Let's begin with a nanobody, a single antibody domain of 125 residues, and see how it sits on its target, a JAB domain-containing protein from Blautia. The target sequence we use may be just one domain of that protein. Every structure here is computed, and every gain, loss or tie is a computational estimate rather than a measurement.

The target reads: MIARKYETRLDENGLVAFEKVWSKRMNSYNSNHQFRNPDEVYKLCKTLKLDTYAEEHVFLLIFDFKMHFKSFIEIGIGTNYACVFDRRGIAQKVLMLNAGVFIIVHNHPSGDPTPSESDIDAARKIDEIGQLIDIHMKDFMMIGSETYYSVKENEDI

The starting nanobody reads: EVQLQASGGGFVQPGGSLRLSCAASGYLFGWYAMGWFRQAPGKEREFVSAIGISTDGKTYYADSVKGRFTISRDNSKNTVYLQMNSLRAEDTATYYCAPLDSGASYGDVSGVKYWGQGTQVTVSS

Computed backbone of the complex, before any changes:
């Protein structure tokens, strides 16, 4: 399986460009691996080392309709959910990265994945955006050092 | 596409037991809560039981079956089960399994997007 990380830049004409930061062969996954549950997504996040950042980071993980992993992009750093709640920016990224579905992943540097009220509020708002554009948020996950919290598993949305 | 196959129905006397199985195809099983519903002749389809997406997911029961029926799931086999004990004549129905969206409305039949084929349970003296 090939994992791809993207970032967004403005080009010479002021248009949004999606630039590949890197691509990496993930030898622990075959090329047609289908992610079957939140625990498998958590293990992917651990392999990508998304749990080890010293700051709170928010990532957008892109899958096709059959849950093949395509790519990911960082959408926020720190606890300022104004950046995470950029509804236009999220819609732009899921559309331009050709998502079938998407998952939001948020690390807690403490290692404790227990969500704050702000985390749950973010999950609800992003779920509404996905429903509106018909590109559904499959889950919103907080990742800790030893376990994760899935908003879908805990029925918060 | 999601494909659902319910099985294990049959004829049983009052007080008897049956175990229903529902096999789901594909990768989607681990992303959905699962429910059992039933429809008696001339009646609307009604909620029976539900289980959350994790192996240790919360279980939910209609009042009419609570204490008699047990829902479970085996995610390694993409299968949900309904153990039905102390069966009564009013349990006679076609039983259906369905994937459910997560949330508070497990009892809402109108929210079900996909129905499999049902299995007939007949409780008769």
């Amino acid at each position: 399986m090939i994992a791809r990380k993207y970032e967004t830049r403005l080009d010479e004409n002021g248009l949004v460009a999606f630039e590949k930061v890197w691509s990496k062969r993930m030898n622990s996954y075959n090329s047609n691996h289908q992610f079957r549950n939140p625990d498998e997504v958590y293990k992917l996040c651990k392999t990508l080392k998304l749990d080890t950042y010293a700051e709170e980071h928010v990532f957008l993980l892109i899958f096709d309709f059959k849950m093949h992993f395509k790519s990911f992009i960082e959408i926020g750093i720190g606890t300022n959910y104004a950046c995470v709640f950029d509804r236009r920016g999220i819609a732009q990224k899921v559309l331009m990265l050709n998502a079938g579905v998407f998952i939001i992943v948020h690390n807690h540097p403490s290692g404790d994945p227990t969500p704050s009220e702000s985390d749950i509020d973010a999950a609800r708002k992003i779920d509404e955006i996905g429903q509106l554009i018909d590109i559904h948020m499959k889950d919103f996950m907080m990742i800790g050092s030893e376990t994760y919290y899935s908003v879908k598993e805990n029925e918060d949305i | 596409e999601v494909q659902l196959q319910a099985s294990g129905g049959g004829f049983v006397q009052p007080g008897g037991s049956l175990r229903l199985s529902c096999a789901a195809s594909g990768y989607l099983f681990g992303w959905y809560a699962m429910g059992w519903f039933r429809q008696a002749p001339g009646k609307e389809r009604e909620f029976v039981s539900a289980i959350g997406i994790s192996t240790d997911g919360k279980t939910y029961y209609a009042d009419s079956v609570k204490g008699r029926f047990t829902i479970s799931r085996d995610n390694s086999k993409n299968t949900v089960y309904l153990q039905m004990n102390s069966l009564r004549a009013e349990d006679t129905a076609t039983y259906y399994c369905a994937p459910l969206d997560s949330g508070a409305s497990y009892g809402d039949v109108s929210g079900v997007k996909y129905w499999g084929q049902g299995t007939q349970v007949t409780v008769s003296s």

We number each chain sequentially, without any antibody numbering scheme. In the binder's first binding loop, CDR1, Y27 lies against target Q34 and K66. Binder W31 hydrogen-bonds to the backbone of target F35 and R36, and nestles among R36, N37, P38, V41, M67, I103 and K138.

The other contacts involve the target's C-terminal stretch. I53 in CDR2 rests on target K152. Framework Y60 and CDR3 Y106 both hydrogen-bond to target E155, and CDR3 S102 bonds to the backbone of target I157.

Each mutant is built on, and compared with, the best design so far, which we call the reference. Mutations always refer to the binder.

## G103A and G107S

We start with two glycines in CDR3. G103 just brushes target I157, and G107 has no lasting contact with the target.

Together, G103A and G107S are a predicted gain for binding, and this mutant becomes the reference. A103 now grazes target E155, while S107 still makes no persistent contact. So little contact hardly explains the gain. Replacing flexible glycines may steady the loop, but we cannot tell which mutation matters.

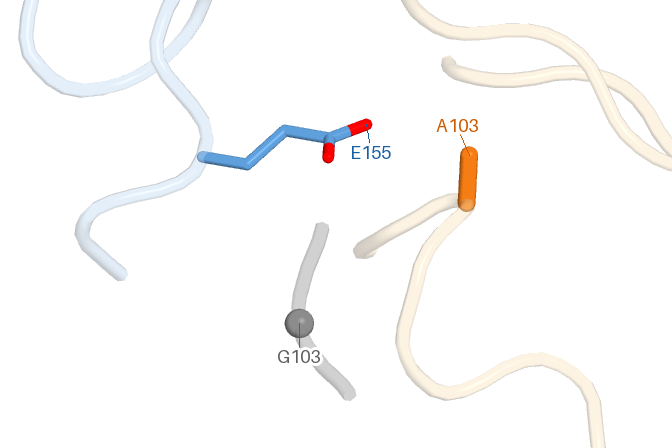
G103A near target E155, with the old binder laid onto the new pose; in these close-ups the old side chain is gray, the new one orange and target residues blue. The close-ups each come from a single predicted structure, whose polar contacts are dashed; the text goes by what most predictions agree on, which may be fewer bonds.

## Y27D and L28Y

Over in CDR1, Y27 lies against target Q34, K66 and M67, and its neighbor L28 lightly touches K138.

The Y27D, L28Y variant loses predicted affinity, so we keep the reference. D27 has no stable contact, and Y28 settles against Q34. Perhaps a short, negative side chain suits this patch poorly, or perhaps the leucine is missed. The paired mutations leave both possibilities open.

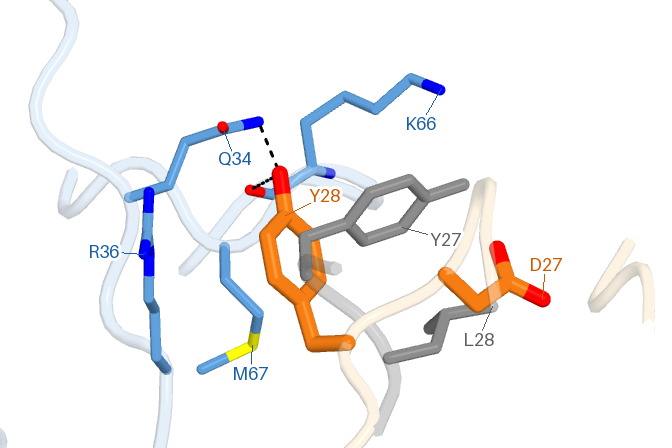
Y27D and L28Y with target Q34, R36, K66 and M67, the old binder laid onto the new pose.

## G26K and Y27P

We stay in the same loop. G26 makes no regular contact, while Y27 again starts out against target Q34, K66 and M67.

With G26K and Y27P, the binder is expected to bind the target far less readily, and we set the mutant aside. The model cannot place it reliably, so we have no new contacts to read. Losing a glycine and adding a proline both restrict the backbone, which may distort CDR1.

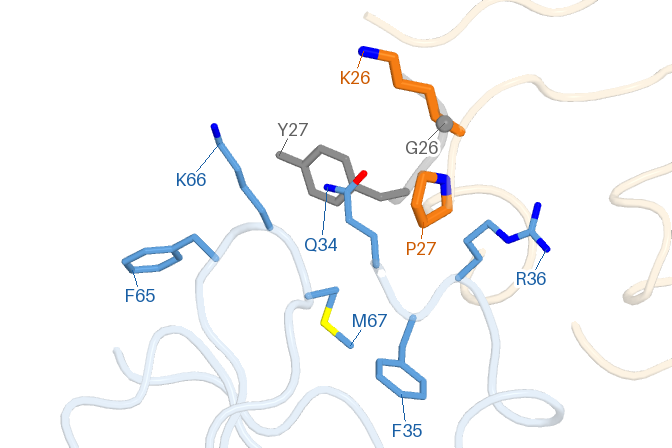
Y27P and G26K, shown with target Q34, F35, R36, F65, K66 and M67.

## G52D

Now to CDR2, where G52 makes only glancing contact with target E155.

From what the model says, G52D likely diminishes binding severely, and the reference stands. Again there is no trustworthy pose. Glycine has no side chain, so the position may simply be short of room. A carboxylate near the negative E155 could add repulsion as well.

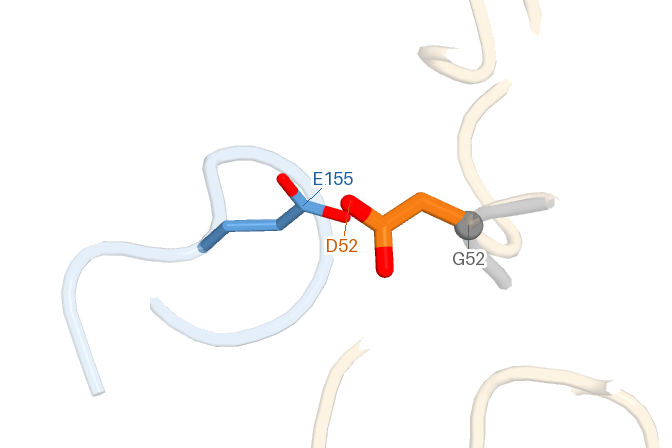
G52D near target E155, with the variant laid onto the earlier design's pose.

## S102K

Back in CDR3, S102 in the current reference only skims target I157.

Checked in silico, S102K looks like an upgrade, and we carry it forward. K102 hydrogen-bonds to the backbone of target E155 and I157 and lies against both residues. Lysine's length probably lets it reach groups that serine cannot hold. Its positive charge should also suit this acidic tail, where E153, E155 and D156 cluster.

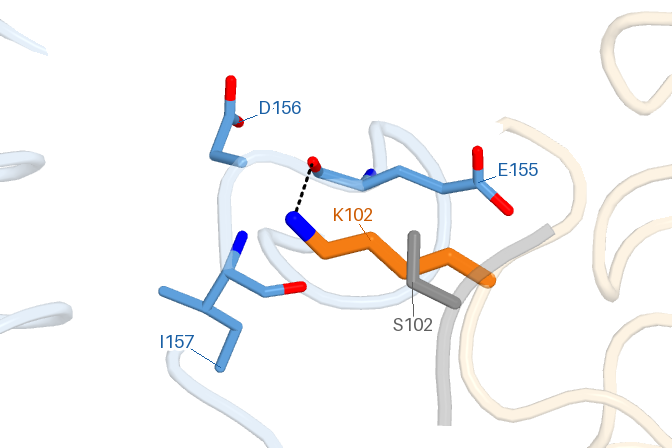
S102K beside target E155, D156 and I157.

## G30D and G52A

Here we change a glycine in each of two loops. G30 in CDR1 brushes target R36, N37 and P38, and G52 in CDR2 brushes E155.

With G30D and G52A in place, predicted binding is weaker than for the reference, which we retain. D30 rests against R36, A52 grazes E153 and E155, and binder W31 gains a backbone-to-backbone hydrogen bond with R36. Meanwhile, binder Y27 loses its contact with Q34 and K66 and its hydrogen bond to the F65 backbone. CDR1 seems to shift, but crowding at position 52 could equally be responsible.

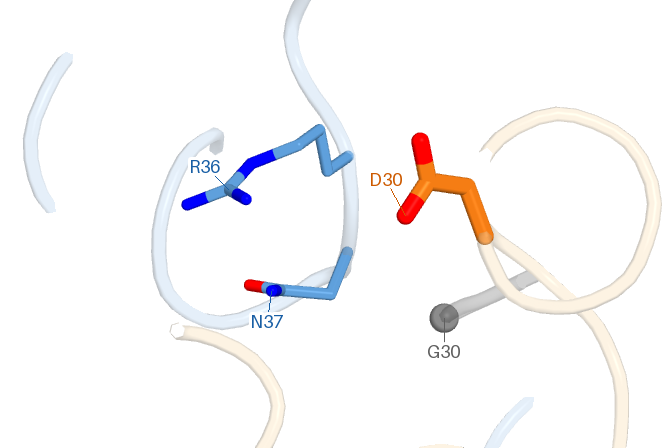
G30D next to target R36 and N37.

## G52V and K102R

This mutant alters G52, with its faint touch on target E155, and K102, which lies along E155 and I157 and bonds to their backbone.

The combination of G52V and K102R is a large predicted loss for binding, and it goes no further. No dependable pose emerges. Arginine keeps the positive charge, whereas valine puts a branched side chain where there was none. Since every replacement of G52 has appeared in a poorer mutant, I suspect the valine, though the arginine is not tested alone.

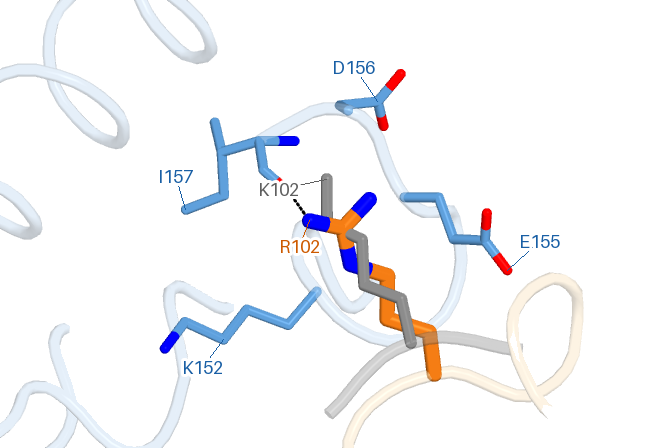
K102R, shown with target K152, E155, D156 and I157.

## I53M and D101E

I53 in CDR2 sits against target P38, K152 and E153. D101 in CDR3 uses its backbone to hydrogen-bond to K152.

The I53M, D101E variant gains affinity in the prediction and becomes our reference. M53 touches the same residues as the isoleucine, while E101 loses the hydrogen bond and only grazes K152. These contacts do not account for the improvement. Flexible methionine may fit better against the proline ring and the neighboring side-chain carbons, but neither mutation can take the credit alone.

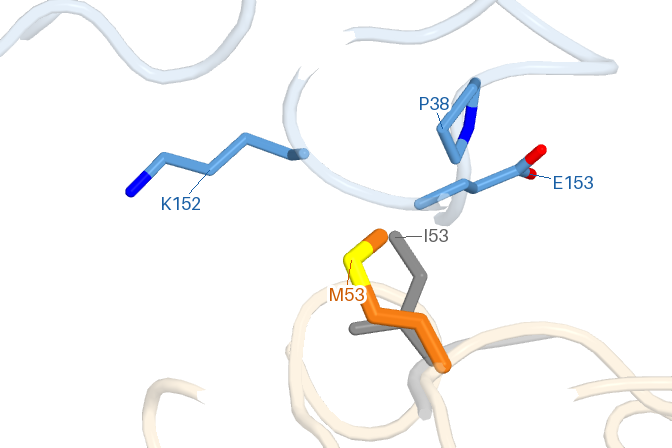
I53M among target P38, K152 and E153.

## E101D and A103M

Both of these positions are in CDR3. E101 lightly touches target K152, and the backbone of A103 now hydrogen-bonds to E155.

Given E101D and A103M, the binder is modelled to bind much less readily, so we discard the pair. D101 has no sustained contact, and M103 leans on E155 without the backbone bond. Binder Y60 gains a hydrogen bond to E155, but K102 no longer lies against E155 or I157 and loses its bond to I157. Aspartate at 101 served in earlier references, so a plausible reading is that the bulky methionine pushes the loop off the target's tail.

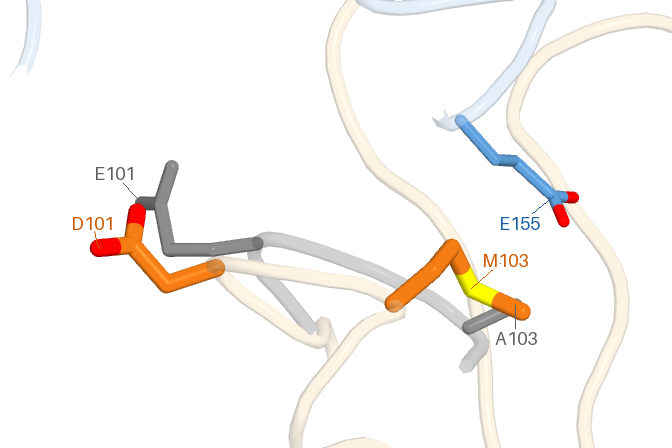
A103M and E101D near target E155, with the old binder laid onto the new pose.

## K102S

Next we put serine back at 102, replacing the lysine that runs along target E155 and I157 and bonds to their backbone.

According to the model, K102S likely diminishes binding, and the lysine stays. S102 merely brushes E155, and a hydrogen bond gained between binder Y60 and E155 does not make up the difference. We have now seen this single swap in both directions, and both point to the value of lysine's reach and charge.

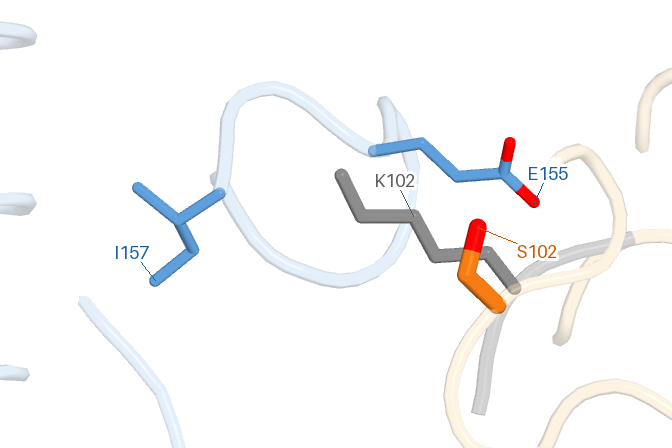
K102S beside target E155 and I157.

## Y27F

Y27 in CDR1 rests on target Q34, K66 and M67 and hydrogen-bonds to the F65 backbone. This mutation removes just its hydroxyl group.

In silico, Y27F looks like a wash, and we keep the tyrosine. F27 holds no lasting contact, but binder L28 now lies against Q34 and M67. The neighboring leucine apparently compensates, which suggests that the loop has more than one way to cover this patch.

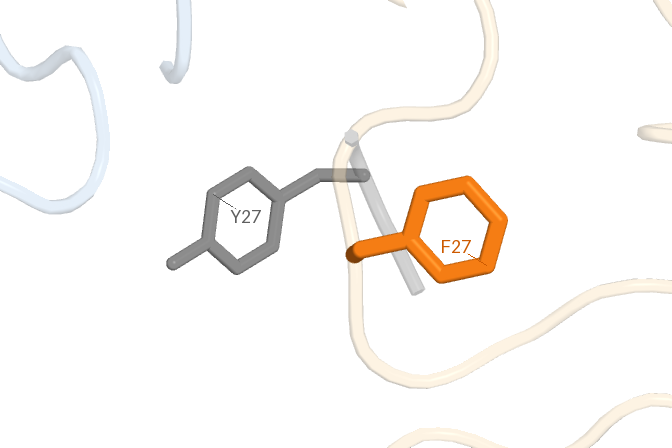
Y27F with the old binder laid onto the new pose, and no target residue close enough to be drawn.

## M53R and A104S

M53 in CDR2 contacts target P38, K152 and E153, and A104 in CDR3 makes a backbone hydrogen bond to E155.

With M53R and A104S in place, computed binding is about the same as for the reference, so neither is adopted. R53 keeps K152 and E153 but leaves P38. S104 retains the backbone bond and adds a side-chain bond to E155, while binder W31 gains contact with target F35 and loses D139. These small trades may simply cancel.

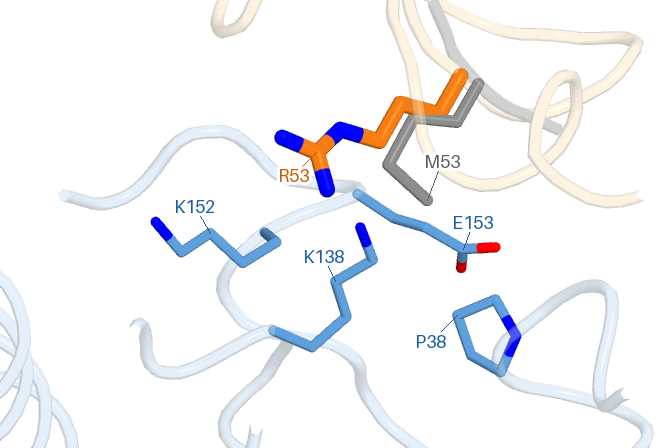
M53R, shown with target P38, K138, K152 and E153.

## W31D

W31 in CDR1 bonds to the backbone of target F35 and R36. It also contacts target R36, N37, P38, V41, M67, I103, K138 and D139.

W31D is a major loss for predicted binding, and we keep the tryptophan. The model finds no convincing placement for this mutant. The likely reason is that a small, charged aspartate cannot fill a site lined partly by proline, valine, methionine and isoleucine, and would be costly to bury there.

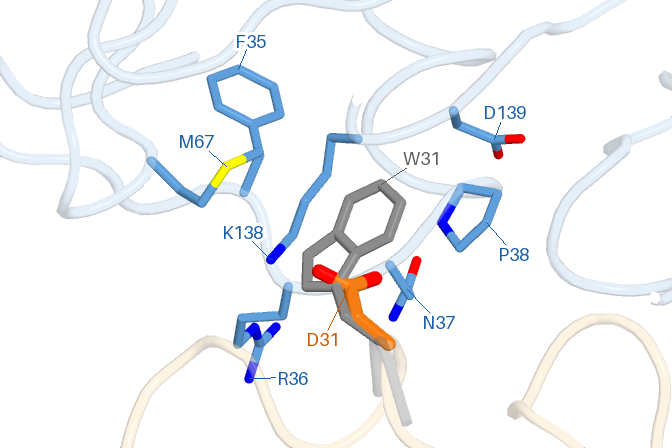
W31D with target F35, R36, N37, P38, M67, K138 and D139, the variant laid onto the earlier design's pose.

## Y27K

We return to Y27, with its ring against target Q34, K66 and M67 and its bond to the F65 backbone.

The Y27K variant is predicted to keep its affinity, leaving the reference unchanged. K27 contacts only Q34, and binder L28 picks up M67. So position 27 does not seem to need a ring. Notice that both neutral substitutions here leave L28 available to help, whereas the poorer Y27D mutant also replaced it.

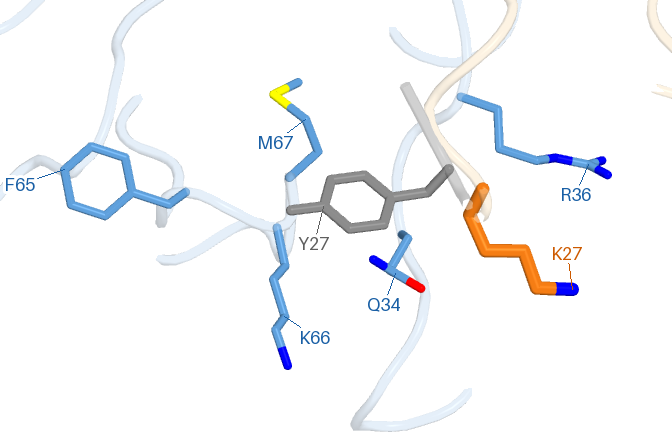
Y27K, shown with target Q34, R36, F65, K66 and M67.

## A103S

A103 in CDR3 hydrogen-bonds to target E155 through its backbone, and this mutation adds a hydroxyl to its side chain.

Carrying A103S, the binder is expected to bind the target less readily, so the alanine stays. S103 keeps the backbone bond and even adds a side-chain bond to E155, so the contacts do not explain the loss. The hydroxyl may cost more to strip of water than it gains, or it may disturb the loop's preferred shape.

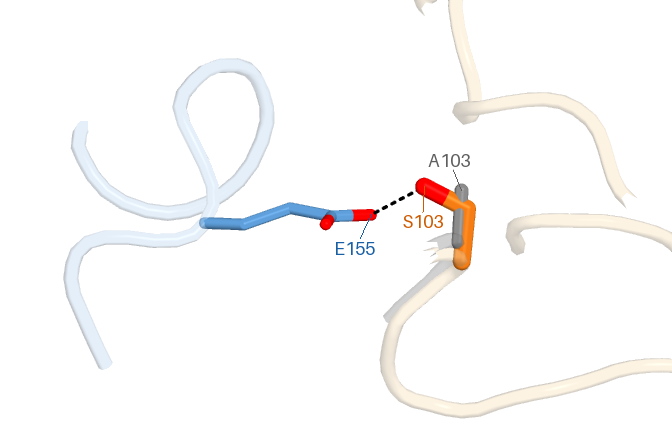
A103S next to target E155.

## What this target wants

Our best design is the reference established by I53M and D101E, which also carries S102K, G103A and G107S. It is predicted to bind far better than the start, although its modelled interface is only moderately confident.

The final nanobody reads: EVQLQASGGGFVQPGGSLRLSCAASGYLFGWYAMGWFRQAPGKEREFVSAIGMSTDGKTYYADSVKGRFTISRDNSKNTVYLQMNSLRAEDTATYYCAPLEKAASYSDVSGVKYWGQGTQVTVSS

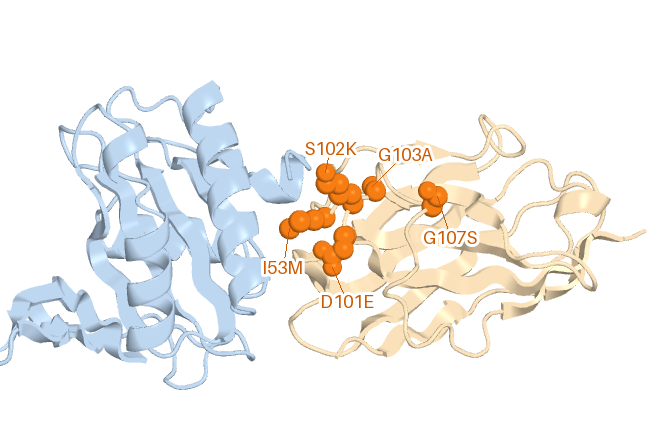
The whole final complex, with the target pale blue, the binder pale orange and the side chains that differ from the start as orange spheres.

The predictions favor a binder that holds two regions. In the first, W31 supplies a large aromatic side chain for the site around target P38, V41, M67 and I103, while bonding to the neighboring target backbone. Y27 covers the adjacent patch, but phenylalanine or lysine is tolerated there with L28 beside it.

The second region is the target's acidic tail. There the predictions favor a long, positive lysine at 102 and a small alanine at 103, with the backbone of binder residues 103 and 104 bonding to target E155. Methionine at 53 spans target P38, K152 and E153, though its benefit is never separated from that of E101.

As for what to avoid, the clearest predicted warnings are aspartate at 31 or 52, and serine at 102 or 103. The paired mutants also advise caution with any side chain at 52, bulk at 103, and backbone restriction at 26 and 27. And an added hydrogen bond is not enough on its own: on this target, the predictions appear to favor preserving the fit of the whole loop.